# Substitutions in a minibinder against the Sharpea abasic site processing protein

The target is the abasic site processing protein from Sharpea.

Target sequence: MCGRYFIDRNIIDKLLEDMYDARIKPGDVHPGDFGIIASQKGYEVMQWGKPIGSKLVFNARSESVTTKPFFQDDFNKRRCVIFARSFYEWNQEKKQFRFHYPKNGMMLMGGLYDQAGHYVIITKPANNSMIAIHDRMPFLLAPGVMKDYLFDEEKAKALLKQKQPPLVNEAMDGQLSLFEV

Starting minibinder sequence: MKKFSPGEALRLLEAILDEAKKLGSAEEVVEFLRNNPDFREISRQYSERQIKSWARMLGADEFIEQVRRVFRR

Co-folded model of the target and the binder:
């Protein structure tokens, strides 16, 4: 399940513009960290992970998000979009892979949040571009449907069932530094 | 005072910006926004940042600067 994603300076500057928030930095975002999300209110900073007892729940499976009591009210009333350049997953040998769009465009991940400002990322079964490495992927939205997802409950439910775009990946081995800008 | 929900504000903003697309210059757009009663009311209820966020959500990035100019004098 997705437990780490990456945001860069370009995403931060584009979404937050004049707003400074010390909790938002370029780099990897982990559960418990703060991320930039879009809601019906515009762009906001919220914390990744919804507490339950001593545990932090940071994903919701698309297959049950509309029916599970822990998520259904949030999905019905408090949908959000999370922004990332890429995300990471590990195969069964614990080798790390970075996943992104072929042209490295900004990823919009569908999610939900609670009244306390905790968000989770919705996951779907992995498609053919990812299944060989990991069996789950984030619920990805095209930019053109963000409005529908945020503001229209019935369209949001329909979007949960749409096919996911293909992704490309690189292994995160000892040669990553040779490909940095 | 008339209050718009976020959904109502977004729909009104979409209509306003669709009309703004018909104007020929940035100056005409700024003047149009300043004099539009619905835009003025939205601007009273919601911040410049929220309105710019909504404009981006609507695919109306071309008007971000004009929105900023309406908030600044």
């Amino acid at each position: 399940m997705c437990g780490r994603y990456f945001i860069d300076r370009n995403i931060i500057d584009k979404l937050l513009e004049d707003m400074y928030d010390a909790r938002i930095k370029p780099g990897d975002v982990h559960p418990g960290d703060f991320g930039i999300i879009a809601s019906q209110k515009g762009y906001e900073v919220m914390q990744w992970g919804k507490p339950i007892g001593s545990k932090l729940v940071f994903n919701a499976r698309s297959e049950s998000v509309t029916t599970k009591p822990f998520f259904q009210d949030d999905f019905n009333k408090r949908r959000c979009v999370i922004f990332a350049r890429s995300f990471y997953e590990w195969n069964q040998e614990k080798k790390q892979f970075r996943f992104h769009y072929p042209k490295n465009g900004m990823m919009l991940m569908g999610g939900l949040y609670d009244q306390a400002g905790h968000y989770v990322i919705i996951t779907k079964p992995a498609n053919n571009s990812m299944i060989a490495i990991h069996d789950r992927m984030p619920f990805l939205l095209a930019p053109g449907v963000m409005k529908d997802y945020l503001f229209d409950e019935e369209k949001a439910k329909a979007l949960l069932k749409q096919k996911q775009p293909p992704l490309v990946n690189e292994a995160m081995d000892g040669q990553l530094s040779l490909f940095e800008v | 005072m008339k209050k718009f929900s976020p959904g109502e504000a977004l729909r009104l903003l979409e209509a306003i910006l669709d009309e703004a697309k018909k104007l020929g210059s940035a100056e005409e757009v700024v003047e149009f926004l300043r004099n539009n009663p619905d835009f003025r009311e939205i601007s009273r209820q919601y911040s410049e940042r929220q309105i710019k966020s909504w404009a981006r959500m609507l695919g109306a990035d071309e008007f971000i600067e004009q929105v900023r100019r309406v908030f600044r004098r």

All structures and outcomes here are computed predictions, with no experimental test behind them.

## R49H

Arg49, on the binder's fourth helix, rests against the target's Met19. Replacing it with histidine gives a mutant that scores above the starting design and becomes the running best.

His49 touches target Leu16 and Met19 and hydrogen-bonds to the backbone of target Tyr43. Elsewhere, binder Ser53 and Arg56 gain hydrogen bonds to the target backbone, and binder Arg72 forms a salt bridge with target Asp18. The compact ring may let the whole helix settle more snugly.

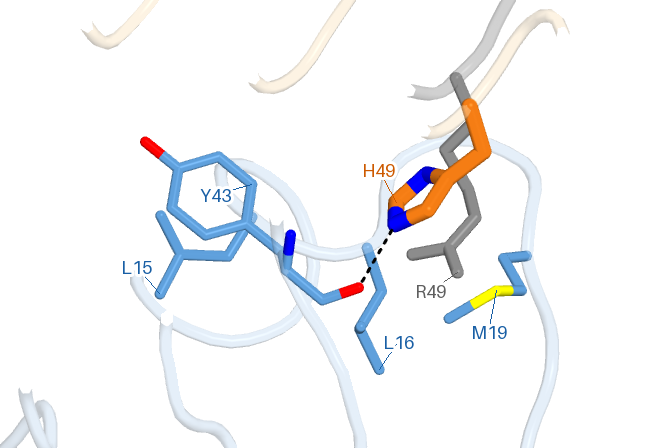
R49H, with the old side chain in gray, the new one in orange, and target Leu15, Leu16, Met19 and Tyr43 in blue. Each close-up shows one of several predicted models, with close polar atoms joined by dashes; the text follows the consensus of the predictions, so the two can differ.

## W54Y

On the same helix, binder Trp54 donates a hydrogen bond to the backbone of target Gln40. With tyrosine in its place, computed binding goes up, and the substitution is carried forward.

Tyr54 keeps that bond and also packs against Gln40, while binder Arg56 comes to lie against target Lys14. The smaller aromatic group probably fits this loop better while still offering a donor.

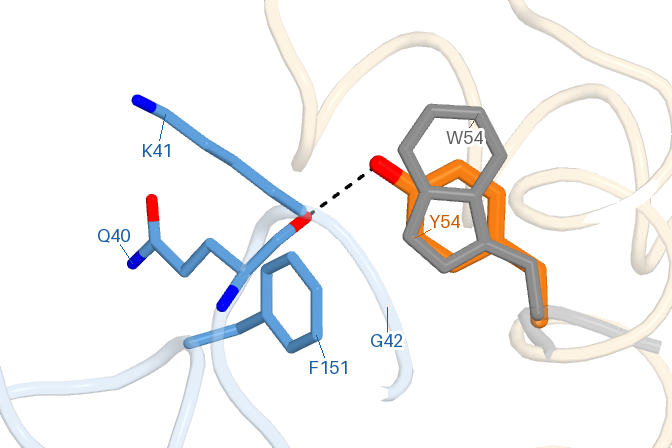
W54Y beside target Gln40, Lys41, Gly42 and Phe151.

## Q50A

Binder Gln50, which hydrogen-bonds to the backbone of target Lys41, is cut back to alanine. The mutant ranks far worse than the running best, so glutamine stays.

Ala50 hardly reaches Lys41, and a methyl group cannot form hydrogen bonds. Binder Tyr54 and Met57 pick up contacts with target Phe151, but these apparently cannot replace a polar anchor on the loop.

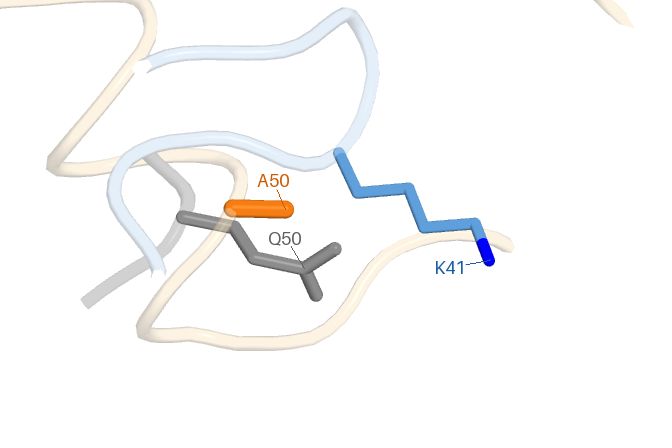
Q50A next to target Lys41.

## L10R

Leu10, on the binder's first helix, lies against target Lys147 and Phe151. Substituting arginine is strongly disfavored by the calculation, and leucine is retained.

No reliable pose emerges for this mutant, so its contacts are unknown. Plausibly, a charged group is costly to bury against a phenyl ring, and the neighboring lysine may add repulsion.

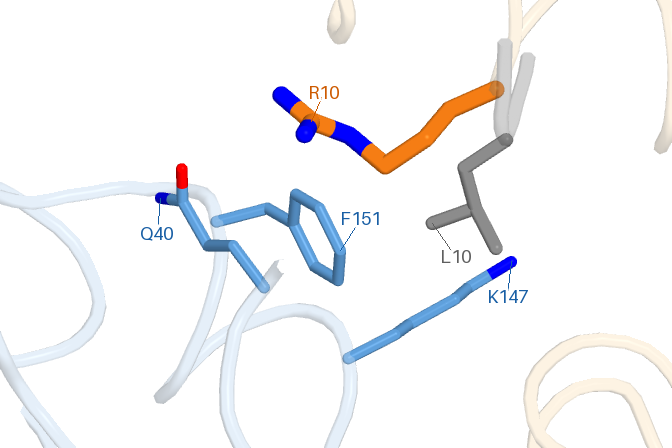
L10R overlaid on the earlier design's pose, with target Gln40, Lys147 and Phe151.

## L10Y

Tyrosine now takes the place of binder Leu10 against target Lys147 and Phe151. This mutant scores far below the running best and is set aside.

Tyr10 touches both residues, but binder Arg56 loses its hold on target Lys14, and binder Met57 shifts from target Gly42 to Tyr43. Accommodating the ring's polar hydroxyl may disturb how the binder sits. A substitution can preserve its local contacts and still alter distant ones.

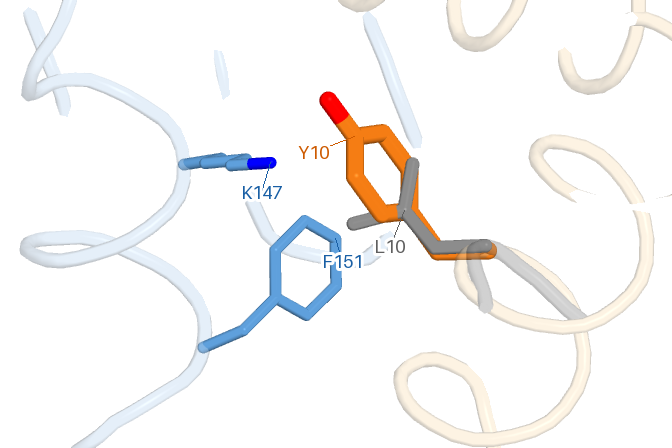
L10Y with target Lys147 and Phe151.

## H49R

In the running best, binder His49 contacts target Met19 and bonds to the backbone of target Tyr43. When arginine is restored, computed binding goes down, so histidine remains.

Arg49 makes both of those contacts too, so the hydrogen bond alone cannot explain the preference. Binder Arg56 does lose its contacts with target Lys14, leaning on target Glu17 instead, which suggests that the longer side chain changes how the helix is seated.

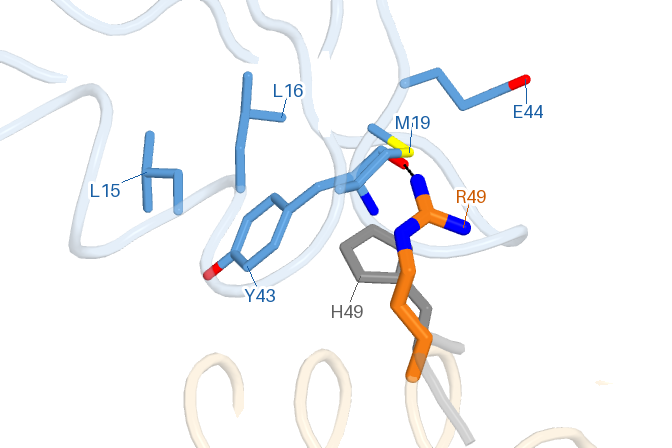
H49R among target Leu15, Leu16, Met19, Tyr43 and Glu44.

## L10Q, S53T and R72M

Three binder residues change together. Leu10, against target Lys147 and Phe151, becomes glutamine. Ser53, which touches target Gly42 and Tyr43 and bonds to the latter's backbone, becomes threonine. Arg72, paired with target Asp18 from the fifth helix, becomes methionine. The combination ranks far worse, and none of it is kept.

The mutant cannot be placed on the target with confidence. Added polarity at position 10, crowding at 53 and the lost charge at 72 could each contribute, but their effects cannot be separated.

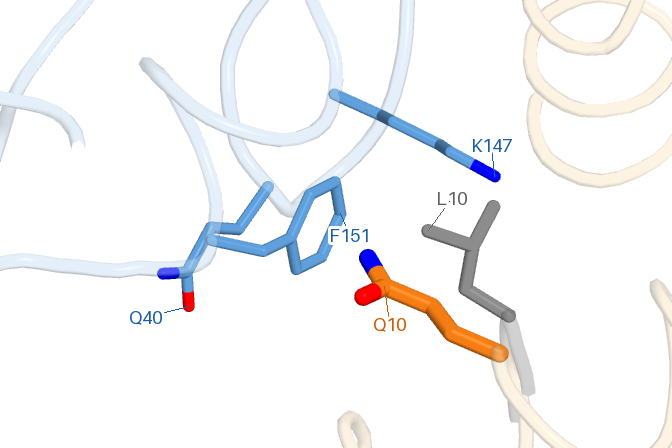
L10Q superimposed on the earlier design's pose, near target Gln40, Lys147 and Phe151.

## K52V

Binder Lys52 lies along target Glu17 and forms salt bridges with it and with target Asp18. Changing it to valine leaves computed binding about the same, and the running best keeps lysine.

Val52 makes no lasting contact with the target. Elsewhere, binder Pro6 and Tyr54 gain packing against target Phe151, while binder Gln50 and Arg56 lose hydrogen bonds. These shifts may cancel, or the salt bridges may be worth little, as is common when water competes for the charges.

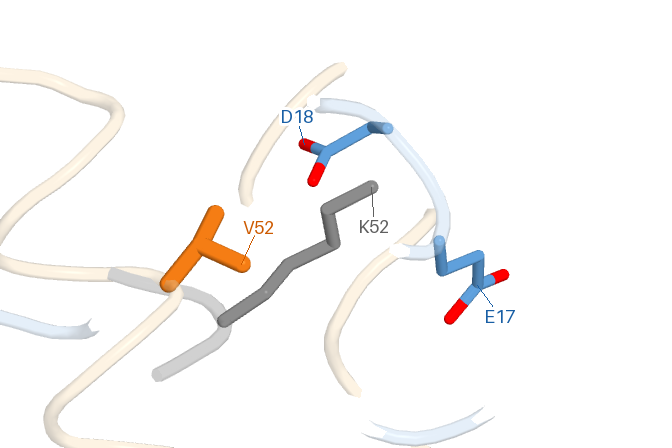
K52V near target Glu17 and Asp18.

## L10E

This substitution puts glutamate where binder Leu10 meets target Lys147 and Phe151. The calculation disfavors it heavily, and it is dropped.

The predicted pose is too uncertain to supply contacts. Although glutamate could in principle pair with Lys147, the patch seems to act as a nonpolar surface, formed by the lysine's hydrocarbon stem and the phenyl ring.

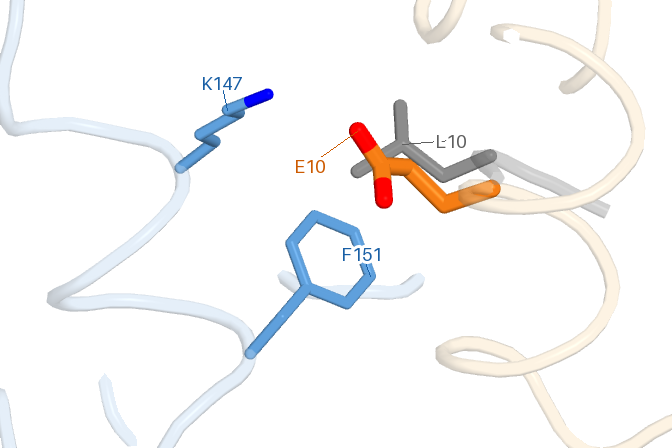
L10E alongside target Lys147 and Phe151.

## G7F

Gly7, on the binder's first helix, only grazes target Phe151. The mutant with phenylalanine here scores below the running best, so glycine stays.

Phe7 does pack against Phe151, and the contacts do not explain the loss. An added aromatic contact is no guarantee of a better design.

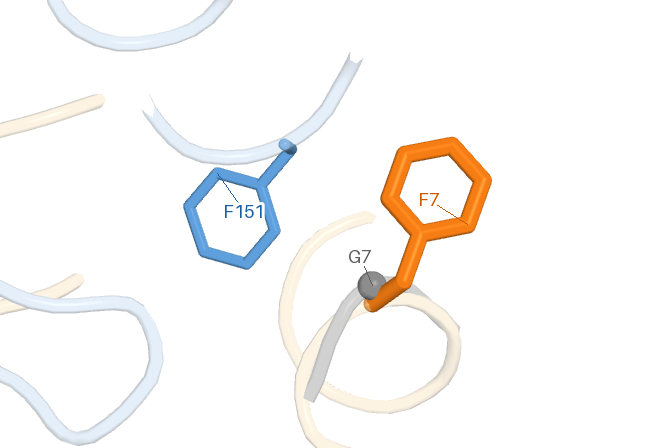
G7F with target Phe151.

## P6I, L10F and K52L

Binder Pro6, which touches target Gln40, becomes isoleucine. Binder Leu10, against target Lys147 and Phe151, becomes phenylalanine, and binder Lys52, bridging to target Glu17 and Asp18, becomes leucine. Computed binding goes down sharply, leaving the running best unchanged.

Ile6 and Phe10 keep their predecessors' partners, while Leu52 sits against Asp18 with no charge to offer it. Binder Gln50 and Arg56 also lose their hydrogen bonds to the target backbone. These polar losses may matter, but no single substitution can be blamed.

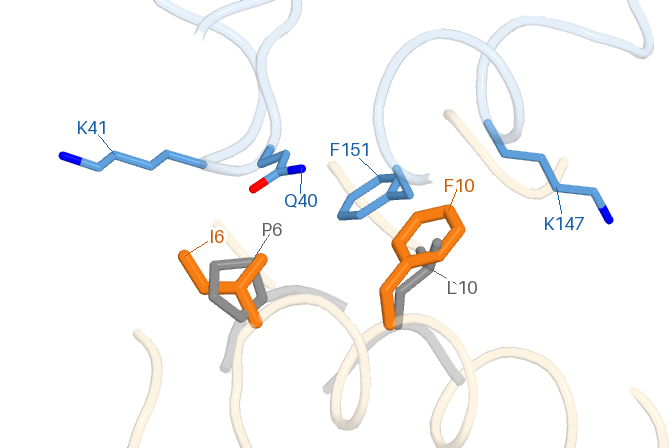
L10F and P6I with target Gln40, Lys41, Lys147 and Phe151.

## E48N

Binder Glu48 sits close to target Asp18, which is also negatively charged. Exchanging it for neutral asparagine yields a mutant that ranks worse and is not kept.

Asn48 has no stable target contact, and the salt bridge between binder Arg72 and target Asp18 disappears. Glu48 may help position that arginine, so an apparent repulsion could be part of a useful network of charges.

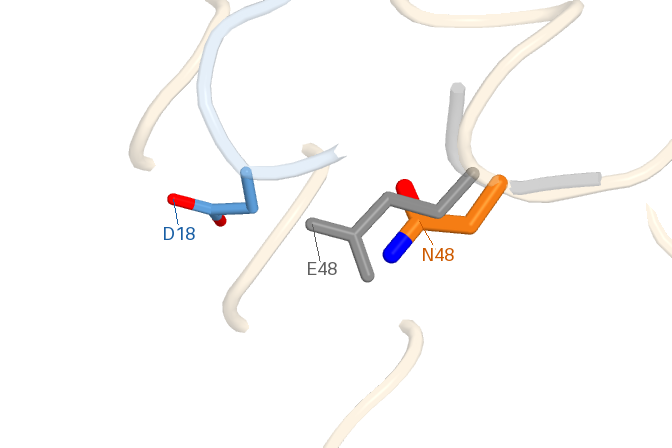
E48N close to target Asp18.

## H49Y

Binder His49, which touches target Met19 and bonds to the backbone of target Tyr43, is replaced by tyrosine. The result scores far below the running best, and histidine is retained.

Tyr49 packs against target Leu16, Met19 and Tyr43, but its hydrogen bond goes to the backbone of target Leu15 instead. Like arginine, it may be too long to seat the helix as histidine does.

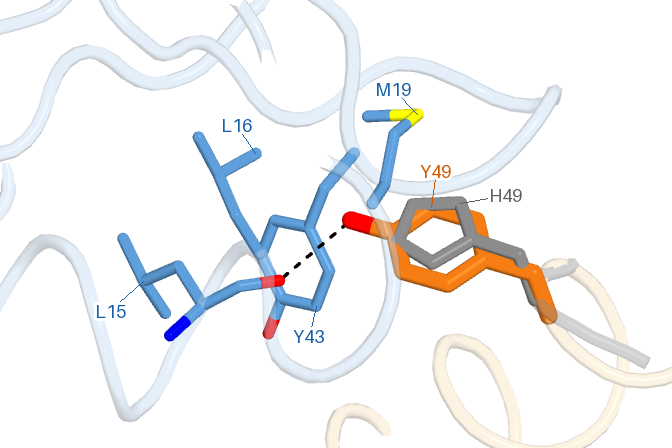
H49Y amid target Leu15, Leu16, Met19 and Tyr43.

## M57I

Met57, on the binder's fourth helix, touches target Gly42, Met146 and Leu150. Isoleucine at this position is favored by the calculation and joins the running best.

Ile57 rests against target Met146 and Lys147. The gain comes even though binder Lys52 and Arg68 lose their salt bridges to target Asp18. Isoleucine is less flexible than methionine, so it may give up less freedom on packing against the target helix.

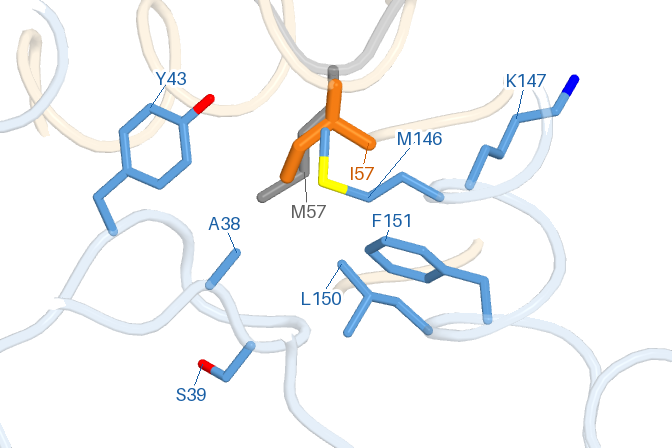
M57I with nearby target residues, including Tyr43, Met146, Lys147 and Leu150.

## K2R, P6N and L10F

Binder Lys2, a loop residue with no persistent target contact, becomes arginine. Binder Pro6, against target Gln40, becomes asparagine, and binder Leu10, against target Lys147 and Phe151, becomes phenylalanine. The mutant ranks better, and all three substitutions are carried forward.

Arg2 still has no steady partner, Asn6 and Phe10 touch the same residues as before, and binder His49 gains packing against target Tyr43. Phenylalanine may suit the nonpolar patch because it lacks tyrosine's hydroxyl. However, L10F also appears in the strongly disfavored mutant with P6I and K52L, and it is never tested alone, so the credit belongs to the group.

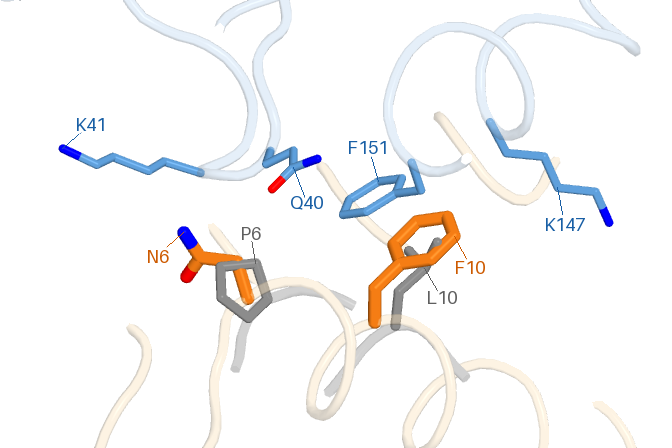
L10F and P6N beside target Gln40, Lys41, Lys147 and Phe151.

## H49R in the Asn6 and Phe10 background

Binder His49 now lies against target Met19 and Tyr43 and bonds to the latter's backbone. With arginine substituted in this setting, the mutant scores below the running best, which keeps histidine.

Arg49 retains only the Met19 contact, although binder Tyr54 gains one with target Gly42. The compact ring again seems the better fit between Met19 and Tyr43.

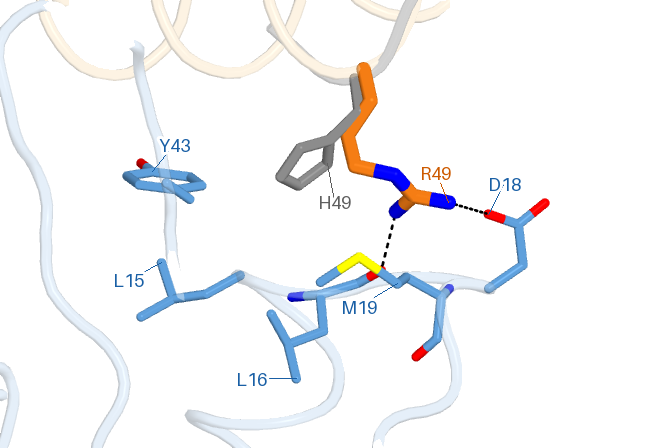
H49R with target Leu15, Leu16, Asp18, Met19 and Tyr43.

## The final design

The overall best is the mutant that adds K2R, P6N and L10F to R49H, W54Y and M57I. It ranks far better than the starting design, and its interface is predicted with confidence.

Final sequence: MRKFSNGEAFRLLEAILDEAKKLGSAEEVVEFLRNNPDFREISRQYSEHQIKSYARILGADEFIEQVRRVFRR

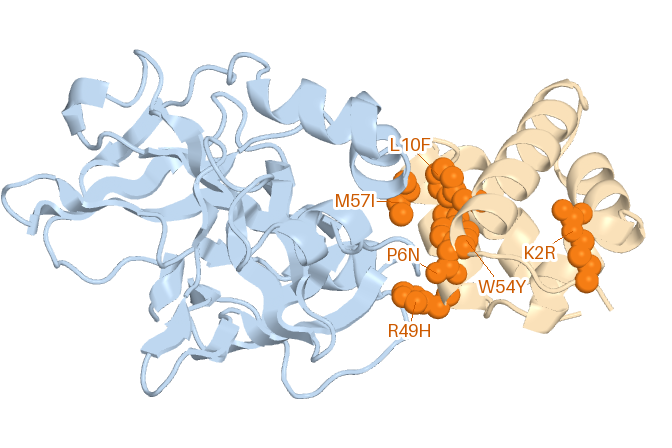
The final complex, with the target in pale blue, the binder in pale orange, and side chains that differ from the start as orange spheres.

## What this target wants from a binder

The predictions favor a fourth helix that hydrogen-bonds to the target backbone from Gln40 to Tyr43, using binder His49, Gln50, Ser53 and Tyr54. Position 49 does best with compact histidine, position 50 with a polar side chain that reaches the loop, and position 54 with tyrosine over tryptophan. Ser53 appears well placed but is never changed alone.

Against the target helix bearing Met146, Lys147, Leu150 and Phe151, the calculation prefers nonpolar side chains: isoleucine at binder position 57, and leucine or, in suitable company, phenylalanine at 10. Target Glu17 and Asp18 are met by binder Lys52, Arg56, Arg68 and Arg72, although Lys52 can give way to valine with little predicted change.

On the binder, the predictions argue against charged or polar groups at position 10, arginine or tyrosine at 49, alanine at 50 and phenylalanine at 7. They also favor keeping Glu48 over asparagine, despite the like charge nearby.